Designing a nanobody against an acyl carrier protein from Cyclobacteriaceae

Target acyl carrier protein: MNNITAMRKAIGIFQSYGIPLTGKKKAANFYYDLRMDKIFVSGLIFELEYELKKELEDDKIARIQTPSELIDTLLKAS

Starting nanobody (both chains are numbered sequentially): EVQLVESGGGLVQPGGSLRLSCAASGFTFRKYAMSWVRQAPGKGLEWIGTILRRGAAAYNPSLKSLVTISRDNSKNTLYLQMNSLRAEDTATYYCAAGPQFFIAIQGLAFDYWGQGTTVTVSS

A model of the two together, with the target as the first chain:
Amino acid sequence: MNNITAMRKAIGIFQSYGIPLTGKKKAANFYYDLRMDKIFVSGLIFELEYELKKELEDDKIARIQTPSELIDTLLKAS
Amino acid sequence: EVQLVESGGGLVQPGGSLRLSCAASGFTFRKYAMSWVRQAPGKGLEWIGTILRRGAAAYNPSLKSLVTISRDNSKNTLYLQMNSLRAEDTATYYCAAGPQFFIAIQGLAFDYWGQGTTVTVSS
């Protein structure tokens, strides 16, 4: 899957969670700024991994706090 | 060939507890979200909960005080612990696998389904 197709899929999934990937929203903290419950962030990560056919390492997941961090990590994962 | 085989059903007294198992084969279990769904006699399907590959779980709010979902990825096994069982918990219990999470769960669109195991709660 090329990065353009991956990014298009990711935008769609983020949008289904109410997260537009525009401007400062992609730098917003999931928990403190967007006020998301941990289970919804976990579900978002799962759906992205499933659709992009990626598998993130547990230690990288623990450090992810923002949409841009999650996207960057997913695009670099193999 | 994908198989999901539930076990652990049976007759139990009101107030009792029961643990169901679902043995999975034919797919990469650890990469799937796993769900429990039940169907009481004469009723529609009711989502119980979904556990993500790393163990975080979401539950039907009306049931979450009664049930706990767990998984053992090394054994390809999904579990449902049910406590304080009532007559209305009498149902066939199914395990299912798929990309489902919160809103999509309401459609119960899973890739794979088990045959079900029957739980009867009666005095």

All structures here are modeled, and the effects on binding are estimates drawn from them that no experiment has tested.

1. Q: The starting nanobody is the first working design. What happens when it takes Arg53Gln in CDR2 and Phe102Asn in CDR3? A: The predicted effect is strongly negative, and neither change is kept. Arg53 forms salt bridges with target Glu49 and Glu55, while Phe102 rests against target Tyr17 and Phe40. The candidate cannot be placed reliably on the target. Losing the charge or losing the ring could each be responsible.

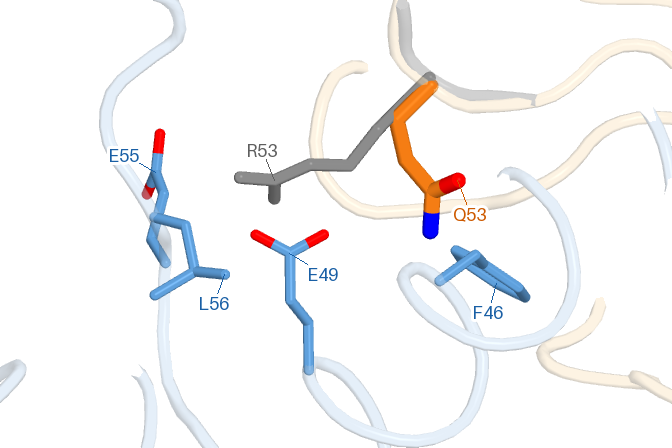
Arg53Gln laid onto the earlier design's pose, with the old side chain gray, the new one orange, and target Phe46, Glu49, Glu55 and Leu56 blue. Each close-up shows one of several predicted models, with close polar atoms joined by dashes; a bond that most other predictions lack is treated as absent in the text.

2. Q: How does Ala33Phe in CDR1 fare? A: Its predicted effect is negative by a wide margin, so alanine stays. The methyl group of Ala33 lies against target Phe46, and with phenylalanine no convincing binding arrangement emerges. The likely reason is that a space suited to a methyl group cannot hold a whole ring.

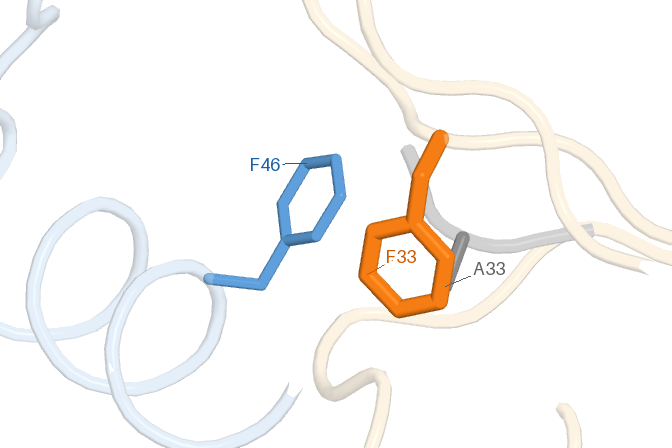
Ala33Phe beside target Phe46.

3. Q: What follows from combining Arg54Gln in CDR2 with Asp111Gln in CDR3? A: The pair has a large negative predicted effect and is dropped. Arg54 makes salt bridges to target Glu49 and Asp58, hydrogen bonds to the backbone of target Leu56 and leans on target Ile61. Asp111 only grazes target Tyr50. The candidate's placement is uncertain, and although Arg54 has more to lose, the two changes are not separated here.

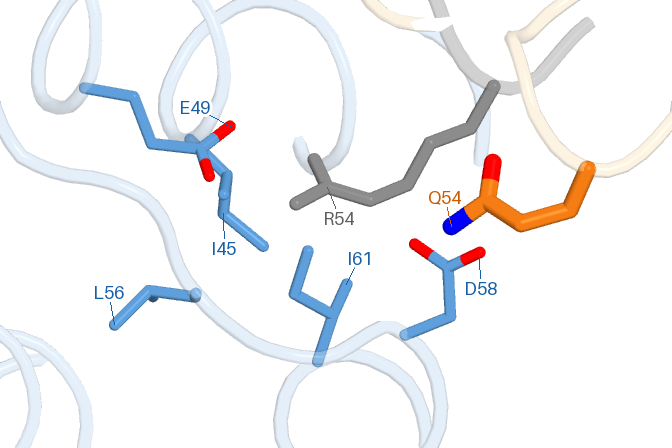
Arg54Gln among target Ile45, Glu49, Leu56, Asp58 and Ile61.

4. Q: What does Arg54Thr do by itself? A: The predicted effect is again strongly negative, and arginine is retained. Threonine is short and neutral, so it cannot reproduce the salt bridges from CDR2 to target Glu49 and Asp58, and the modeled complex becomes unreliable. This single change suggests that the acidic patch needs the reach and charge of arginine.

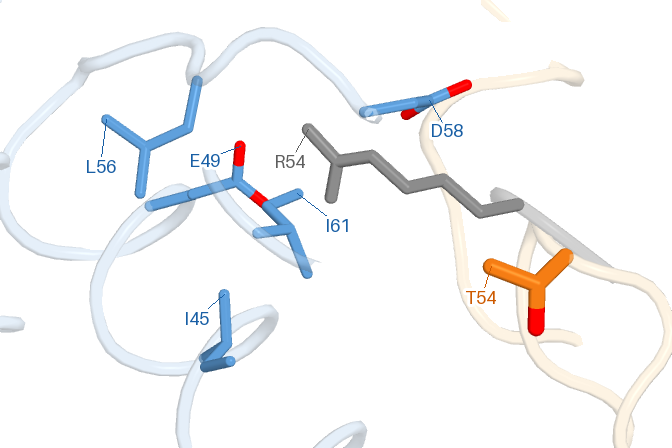
Arg54Thr with target Glu49, Leu56, Asp58 and Ile61.

5. Q: Suppose the nanobody takes Lys31Gly in CDR1 and Asp111Arg in CDR3. What results? A: The predicted effect is sharply negative, and both are discarded. Lys31 only brushes target Phe46, Tyr50 and Glu55, and Asp111 is similarly peripheral, yet the candidate has no dependable position on the target. Such faint contacts do not explain the loss. An altered loop shape is one possibility.

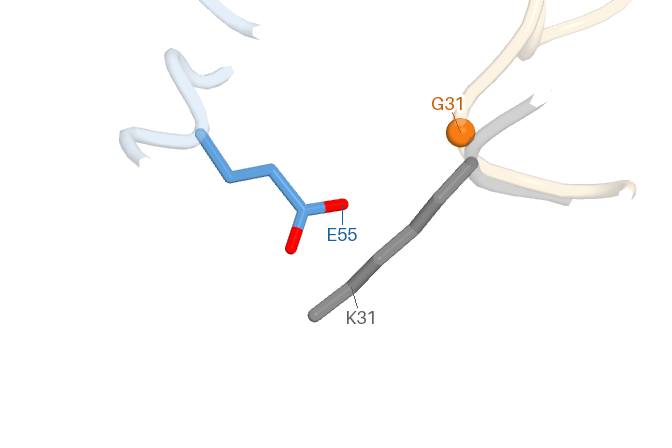
Lys31Gly near target Glu55.

6. Q: What is the effect of Phe101Ser in CDR3? A: It is predicted to be strongly negative, so Phe101 remains. The ring lies across target Ile39, Phe40, Gly43 and Glu47, along one face of a helix. Because glycine has no side chain, it probably leaves a hollow for the ring to fill. Small, polar serine cannot cover that surface, and the candidate finds no trustworthy fit.

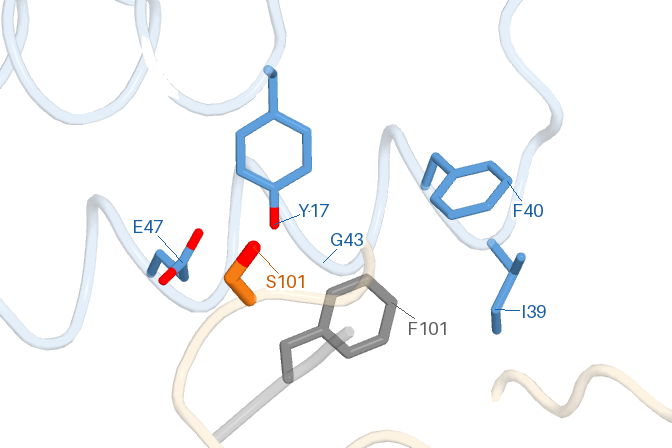
Phe101Ser facing target Tyr17, Ile39, Phe40, Gly43 and Glu47.

7. Q: How do Ala58Trp in CDR2 and Phe102Val in CDR3 fare together? A: Their predicted effect is heavily negative, and the working design stands. Ala58 has only a glancing contact with target Ile39, while Phe102 meets target Tyr17 and Phe40. The new contacts cannot be assigned with confidence. Tryptophan may crowd the interface, or valine may fall short of the target's rings.

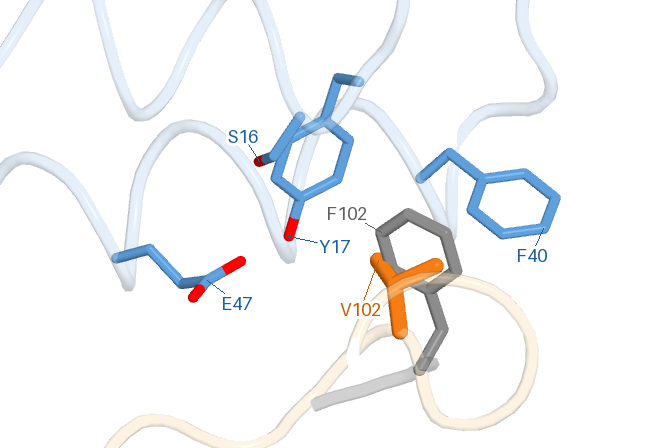
Phe102Val with target Ser16, Tyr17, Phe40 and Glu47.

8. Q: What comes of Tyr32Arg in CDR1 with Pro99Leu in CDR3? A: The predicted effect is negative, so neither is adopted. Both original residues sit against target Tyr50, and the candidate's binding geometry is unresolved. A long charged side chain and a bulkier aliphatic one may disturb the fit around that ring, but their separate shares are unknown.

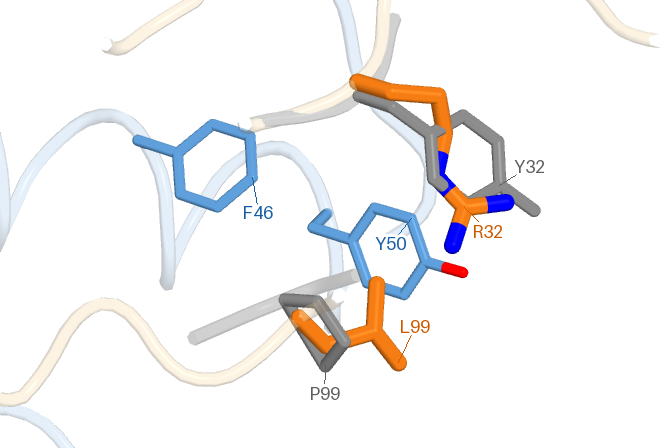
Pro99Leu and Tyr32Arg next to target Phe46 and Tyr50.

9. Q: What does Pro99Thr do by itself? A: The predicted effect is strongly positive, and this candidate becomes the working design. Threonine keeps the contact that proline makes with target Tyr50, and farther along CDR3, nanobody Ile105 now settles against target Phe40. Releasing the backbone constraint of proline while keeping a compact side chain may let the loop lie more closely on the target.

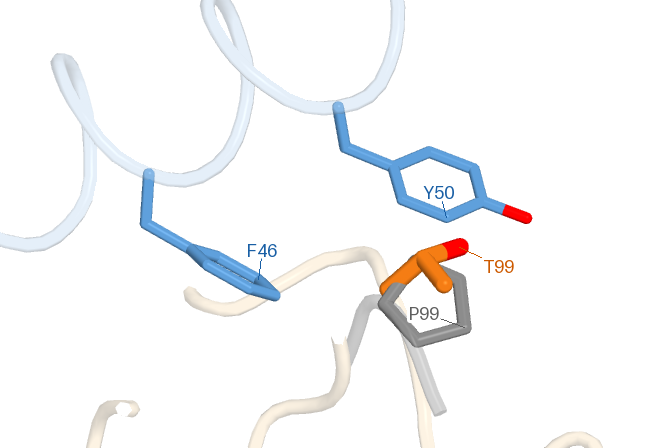
Pro99Thr next to target Phe46 and Tyr50.

10. Q: With Thr99 in place, what do Leu52Tyr in CDR2 and Thr99Asn in CDR3 bring? A: They bring a large negative predicted effect and are set aside. Leu52 fits against target Ser42 and Phe46, and Thr99 against target Tyr50. No credible complex is obtained with the pair. Tyrosine may be too large for the space beside the helix, although asparagine could also unsettle CDR3.

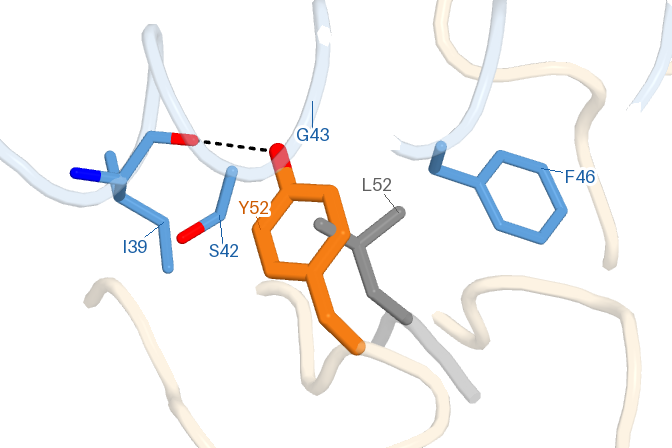
Leu52Tyr facing target Ile39, Ser42, Gly43 and Phe46.

11. Q: What happens with Phe101Tyr and Ile105Leu, both in CDR3? A: The predicted effect is strongly negative, and both are rejected. Tyr101 still meets target Gly43, Phe46 and Glu47 and keeps the working design's backbone hydrogen bond to Glu47, but it loses target Ile39 and Phe40. Leu105 also gives up Phe40 and finds no lasting partner. Either the added hydroxyl or the shifted branching may spoil the fit to this hydrophobic patch.

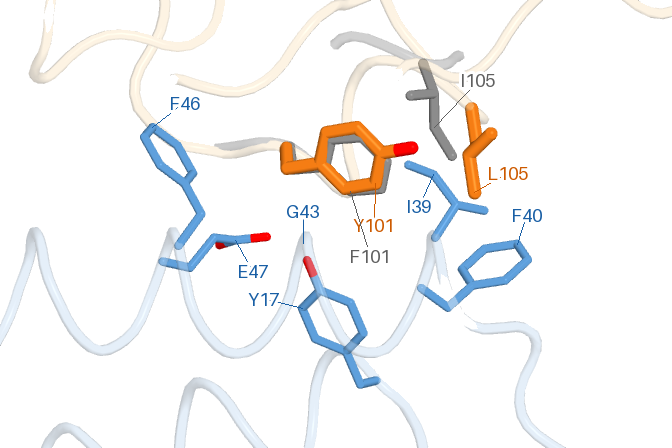
Phe101Tyr and Ile105Leu with target Ile39, Phe40, Gly43, Phe46 and Glu47.

12. Q: How does Gln100Ala in CDR3 turn out? A: Its predicted effect is negative, so glutamine stays. Either residue only skims target Phe46 and Glu47, but with alanine, nanobody Phe101 and Ile105 both lose contact with target Phe40. Gln100 therefore seems to act indirectly, by helping to position the rest of the loop.

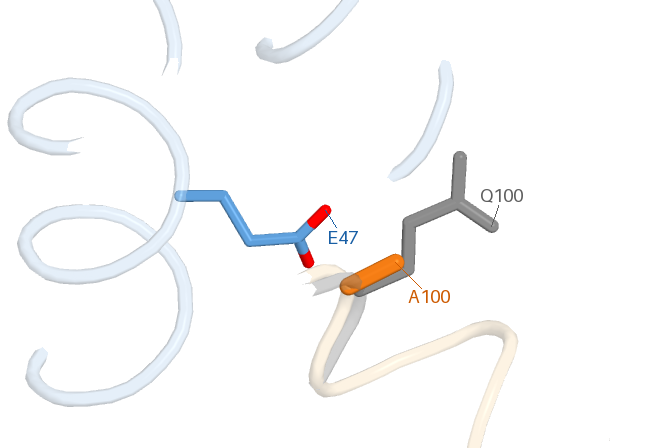
Gln100Ala near target Glu47.

13. Q: What is the outcome of Arg54Tyr in CDR2? A: The predicted effect is steeply negative, and Arg54 is kept. Tyrosine hydrogen bonds to target Glu49 and the backbone of target Phe46, and it touches Phe46 and Ile61. Nanobody Arg53 also gains a hydrogen bond to the backbone of target Leu56, and nanobody Ala58 reaches target Ile39. These contacts apparently cannot make up for the lost salt bridges to target Glu49 and Asp58.

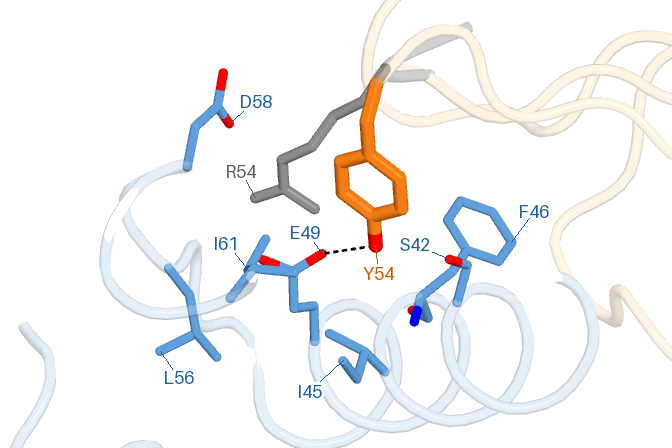
Arg54Tyr among target Phe46, Glu49, Leu56, Asp58 and Ile61.

14. Q: What if CDR3 takes Phe101Met? A: A strongly negative effect is predicted, and the working design is unchanged. Methionine holds on to target Ile39 and Gly43 but not Phe40, Phe46 or Glu47. The backbone hydrogen bonds from nanobody positions 101 and 102 to Glu47 disappear, as does the contact of nanobody Ile105 with Phe40. Hydrophobicity alone seems insufficient, perhaps because the rigid, flat ring also braces the loop.

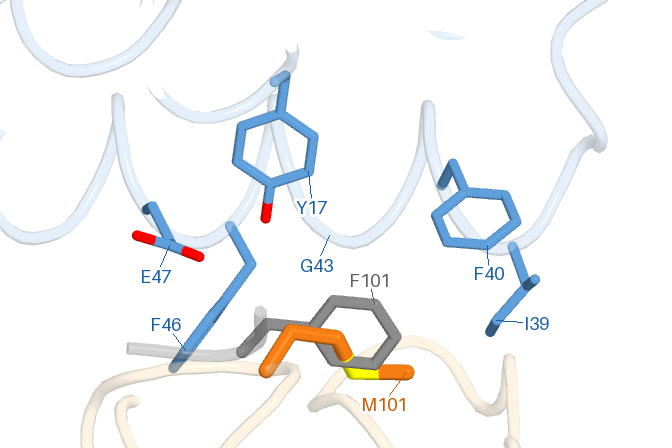
Phe101Met facing target Ile39, Phe40, Gly43, Phe46 and Glu47.

15. Q: How does the combination of Tyr32Trp in CDR1 and Arg54His in CDR2 do? A: Its predicted effect is strongly negative, and it goes no further. In the working design, Tyr32 lies at the fringe of target Phe46 and Tyr50, while Arg54 spans target Glu49 and Asp58. The candidate's orientation is uncertain. Histidine is shorter and mostly neutral, which fits the other losses at position 54, though tryptophan may contribute.

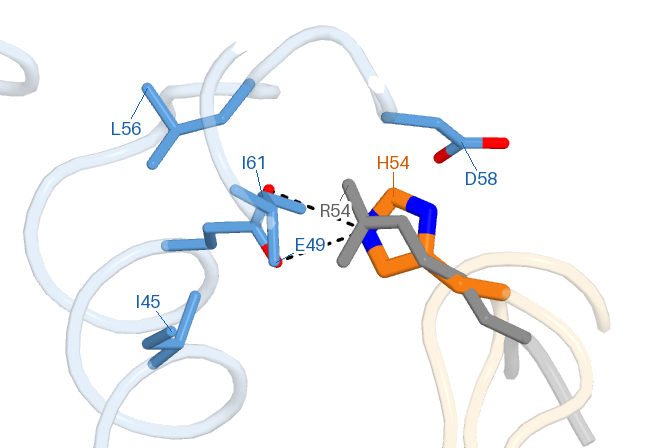
Arg54His with target Glu49, Leu56, Asp58 and Ile61.

16. Q: What follows from Ala56Glu in CDR2 with Phe102Leu in CDR3? A: The predicted effect is positive, and both join Thr99 in the working design. Ala56 scarcely reaches target Ile39 and Ser42, whereas Glu56 lies against Ser42 and hydrogen bonds to it. Leu102 preserves the contacts with target Tyr17 and Phe40 and the backbone hydrogen bond to target Glu47, and it adds target Ser16. The gain could come from the new polar contact, a better hydrophobic fit, or both.

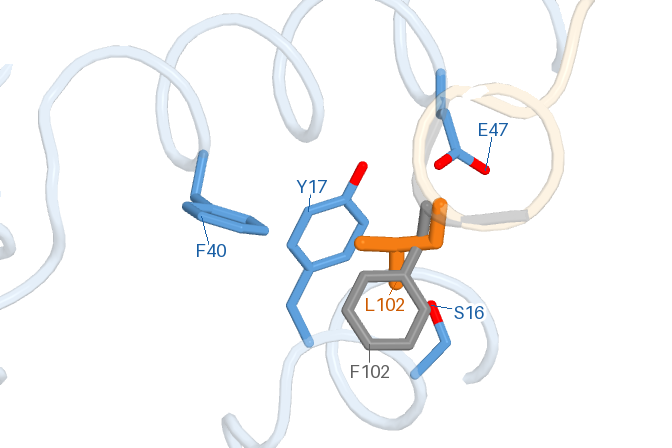
Phe102Leu with target Ser16, Tyr17, Phe40 and Glu47.

17. Q: What does Leu102Pro then do in CDR3? A: The change has a negative predicted effect, so leucine remains. Proline makes no persistent contact, giving up target Ser16, Tyr17 and Phe40, and it lacks the backbone NH needed to bond to target Glu47. Nanobody Phe101 loses Tyr17, which it touches in the working design, and nanobody Ile105 loses Phe40. A new contact between nanobody Ile103 and Tyr17 apparently does not compensate.

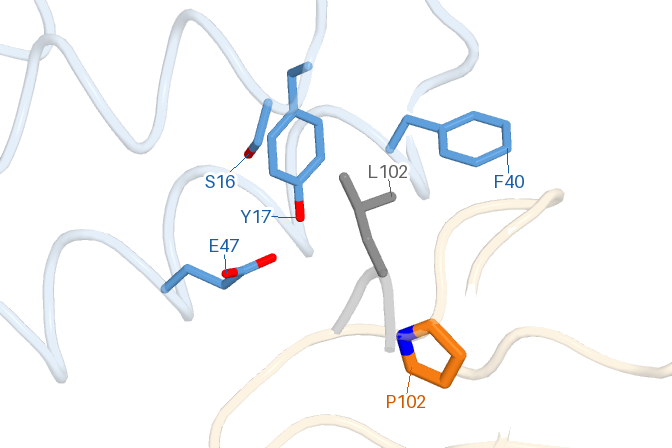
Leu102Pro beside target Ser16, Tyr17, Phe40 and Glu47.

18. Q: How does Phe101Arg in CDR3 fare? A: The predicted effect is negative and large, so phenylalanine is retained. Arginine forms a salt bridge with target Glu47 and a hydrogen bond with target Ser16, but it leaves target Tyr17, Ile39, Phe40 and Gly43. Nanobody Leu102 shifts to Ile39 and loses Ser16, Tyr17 and Phe40. Charge pairing seems a poor trade here for covering the hydrophobic surface.

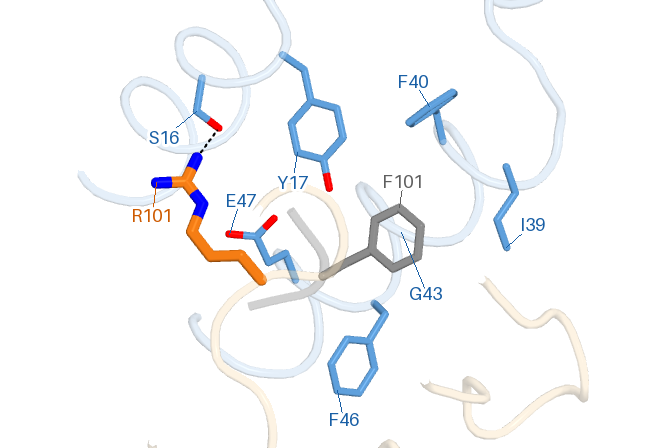
Phe101Arg among target Ser16, Tyr17, Ile39, Phe40, Gly43 and Glu47.

19. Q: What results from Phe101Ile and Leu102Lys together in CDR3? A: The predicted effect is strongly negative, and neither is kept. Ile101 retains only target Gly43. Lys102 touches target Tyr17 and hydrogen bonds to the backbone of target Ser16, but both positions lose target Phe40 and their backbone bonds to target Glu47. Elsewhere, nanobody Leu52 and Ala58 gain target Ile39, while target Phe46 trades Leu52 for nanobody Thr99. The interface appears to rearrange around a poorer CDR3 fit, which cannot be pinned on either change alone.

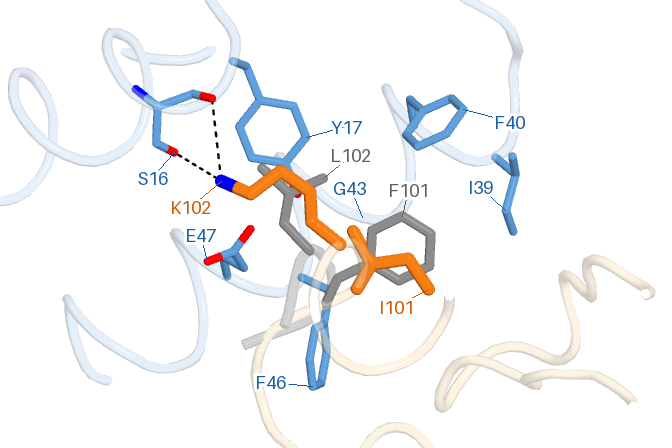
Phe101Ile and Leu102Lys with target Ser16, Tyr17, Phe40, Gly43 and Glu47.

The best design overall is candidate 16, which carries Ala56Glu, Pro99Thr and Phe102Leu. Relative to the starting nanobody, the combined predicted effect is strongly positive, and the interface is modeled with confidence.

Final nanobody: EVQLVESGGGLVQPGGSLRLSCAASGFTFRKYAMSWVRQAPGKGLEWIGTILRRGEAAYNPSLKSLVTISRDNSKNTLYLQMNSLRAEDTATYYCAAGTQFLIAIQGLAFDYWGQGTTVTVSS

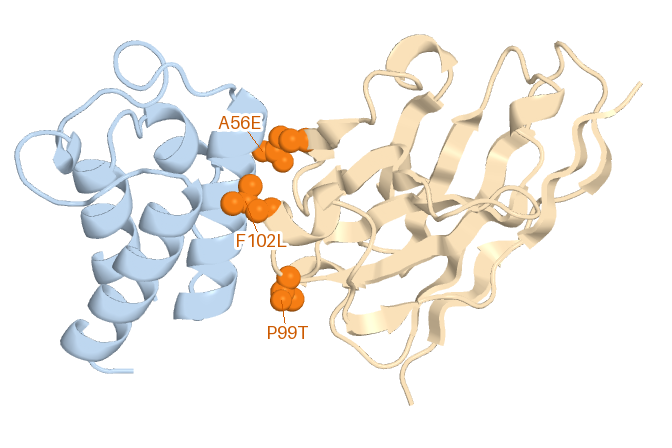
The whole final complex, with the target pale blue, the nanobody pale orange, and the side chains that differ from the start as orange spheres.

The predictions favor a binder that meets the target's acidic patch with arginines. Nanobody Arg30 pairs with target Glu55, Arg53 with Glu49 and Glu55, and Arg54 with Glu49 and Asp58. The evidence is clearest at position 54, where neither threonine nor tyrosine can stand in for the long, charged side chain.

On the hydrophobic surface around target Tyr17, Ile39, Phe40 and Gly43, they favor phenylalanine at nanobody position 101 and a nonpolar residue such as leucine at 102, with both backbones free to bond to target Glu47. Nanobody Ile105 adds contact with Phe40, apparently helped by Gln100 and by Thr99, which itself rests on target Tyr50. Between the two patches, the favored design places small Ala33 and aliphatic Leu52 against target Phe46, and offers Glu56 as a hydrogen bond partner for target Ser42.

The predictions argue against a bulky ring at nanobody position 33, loss of the charge at 54, trimming Gln100 to alanine, proline at 99 or 102, and replacing Phe101, even with a residue that is hydrophobic or adds a salt bridge.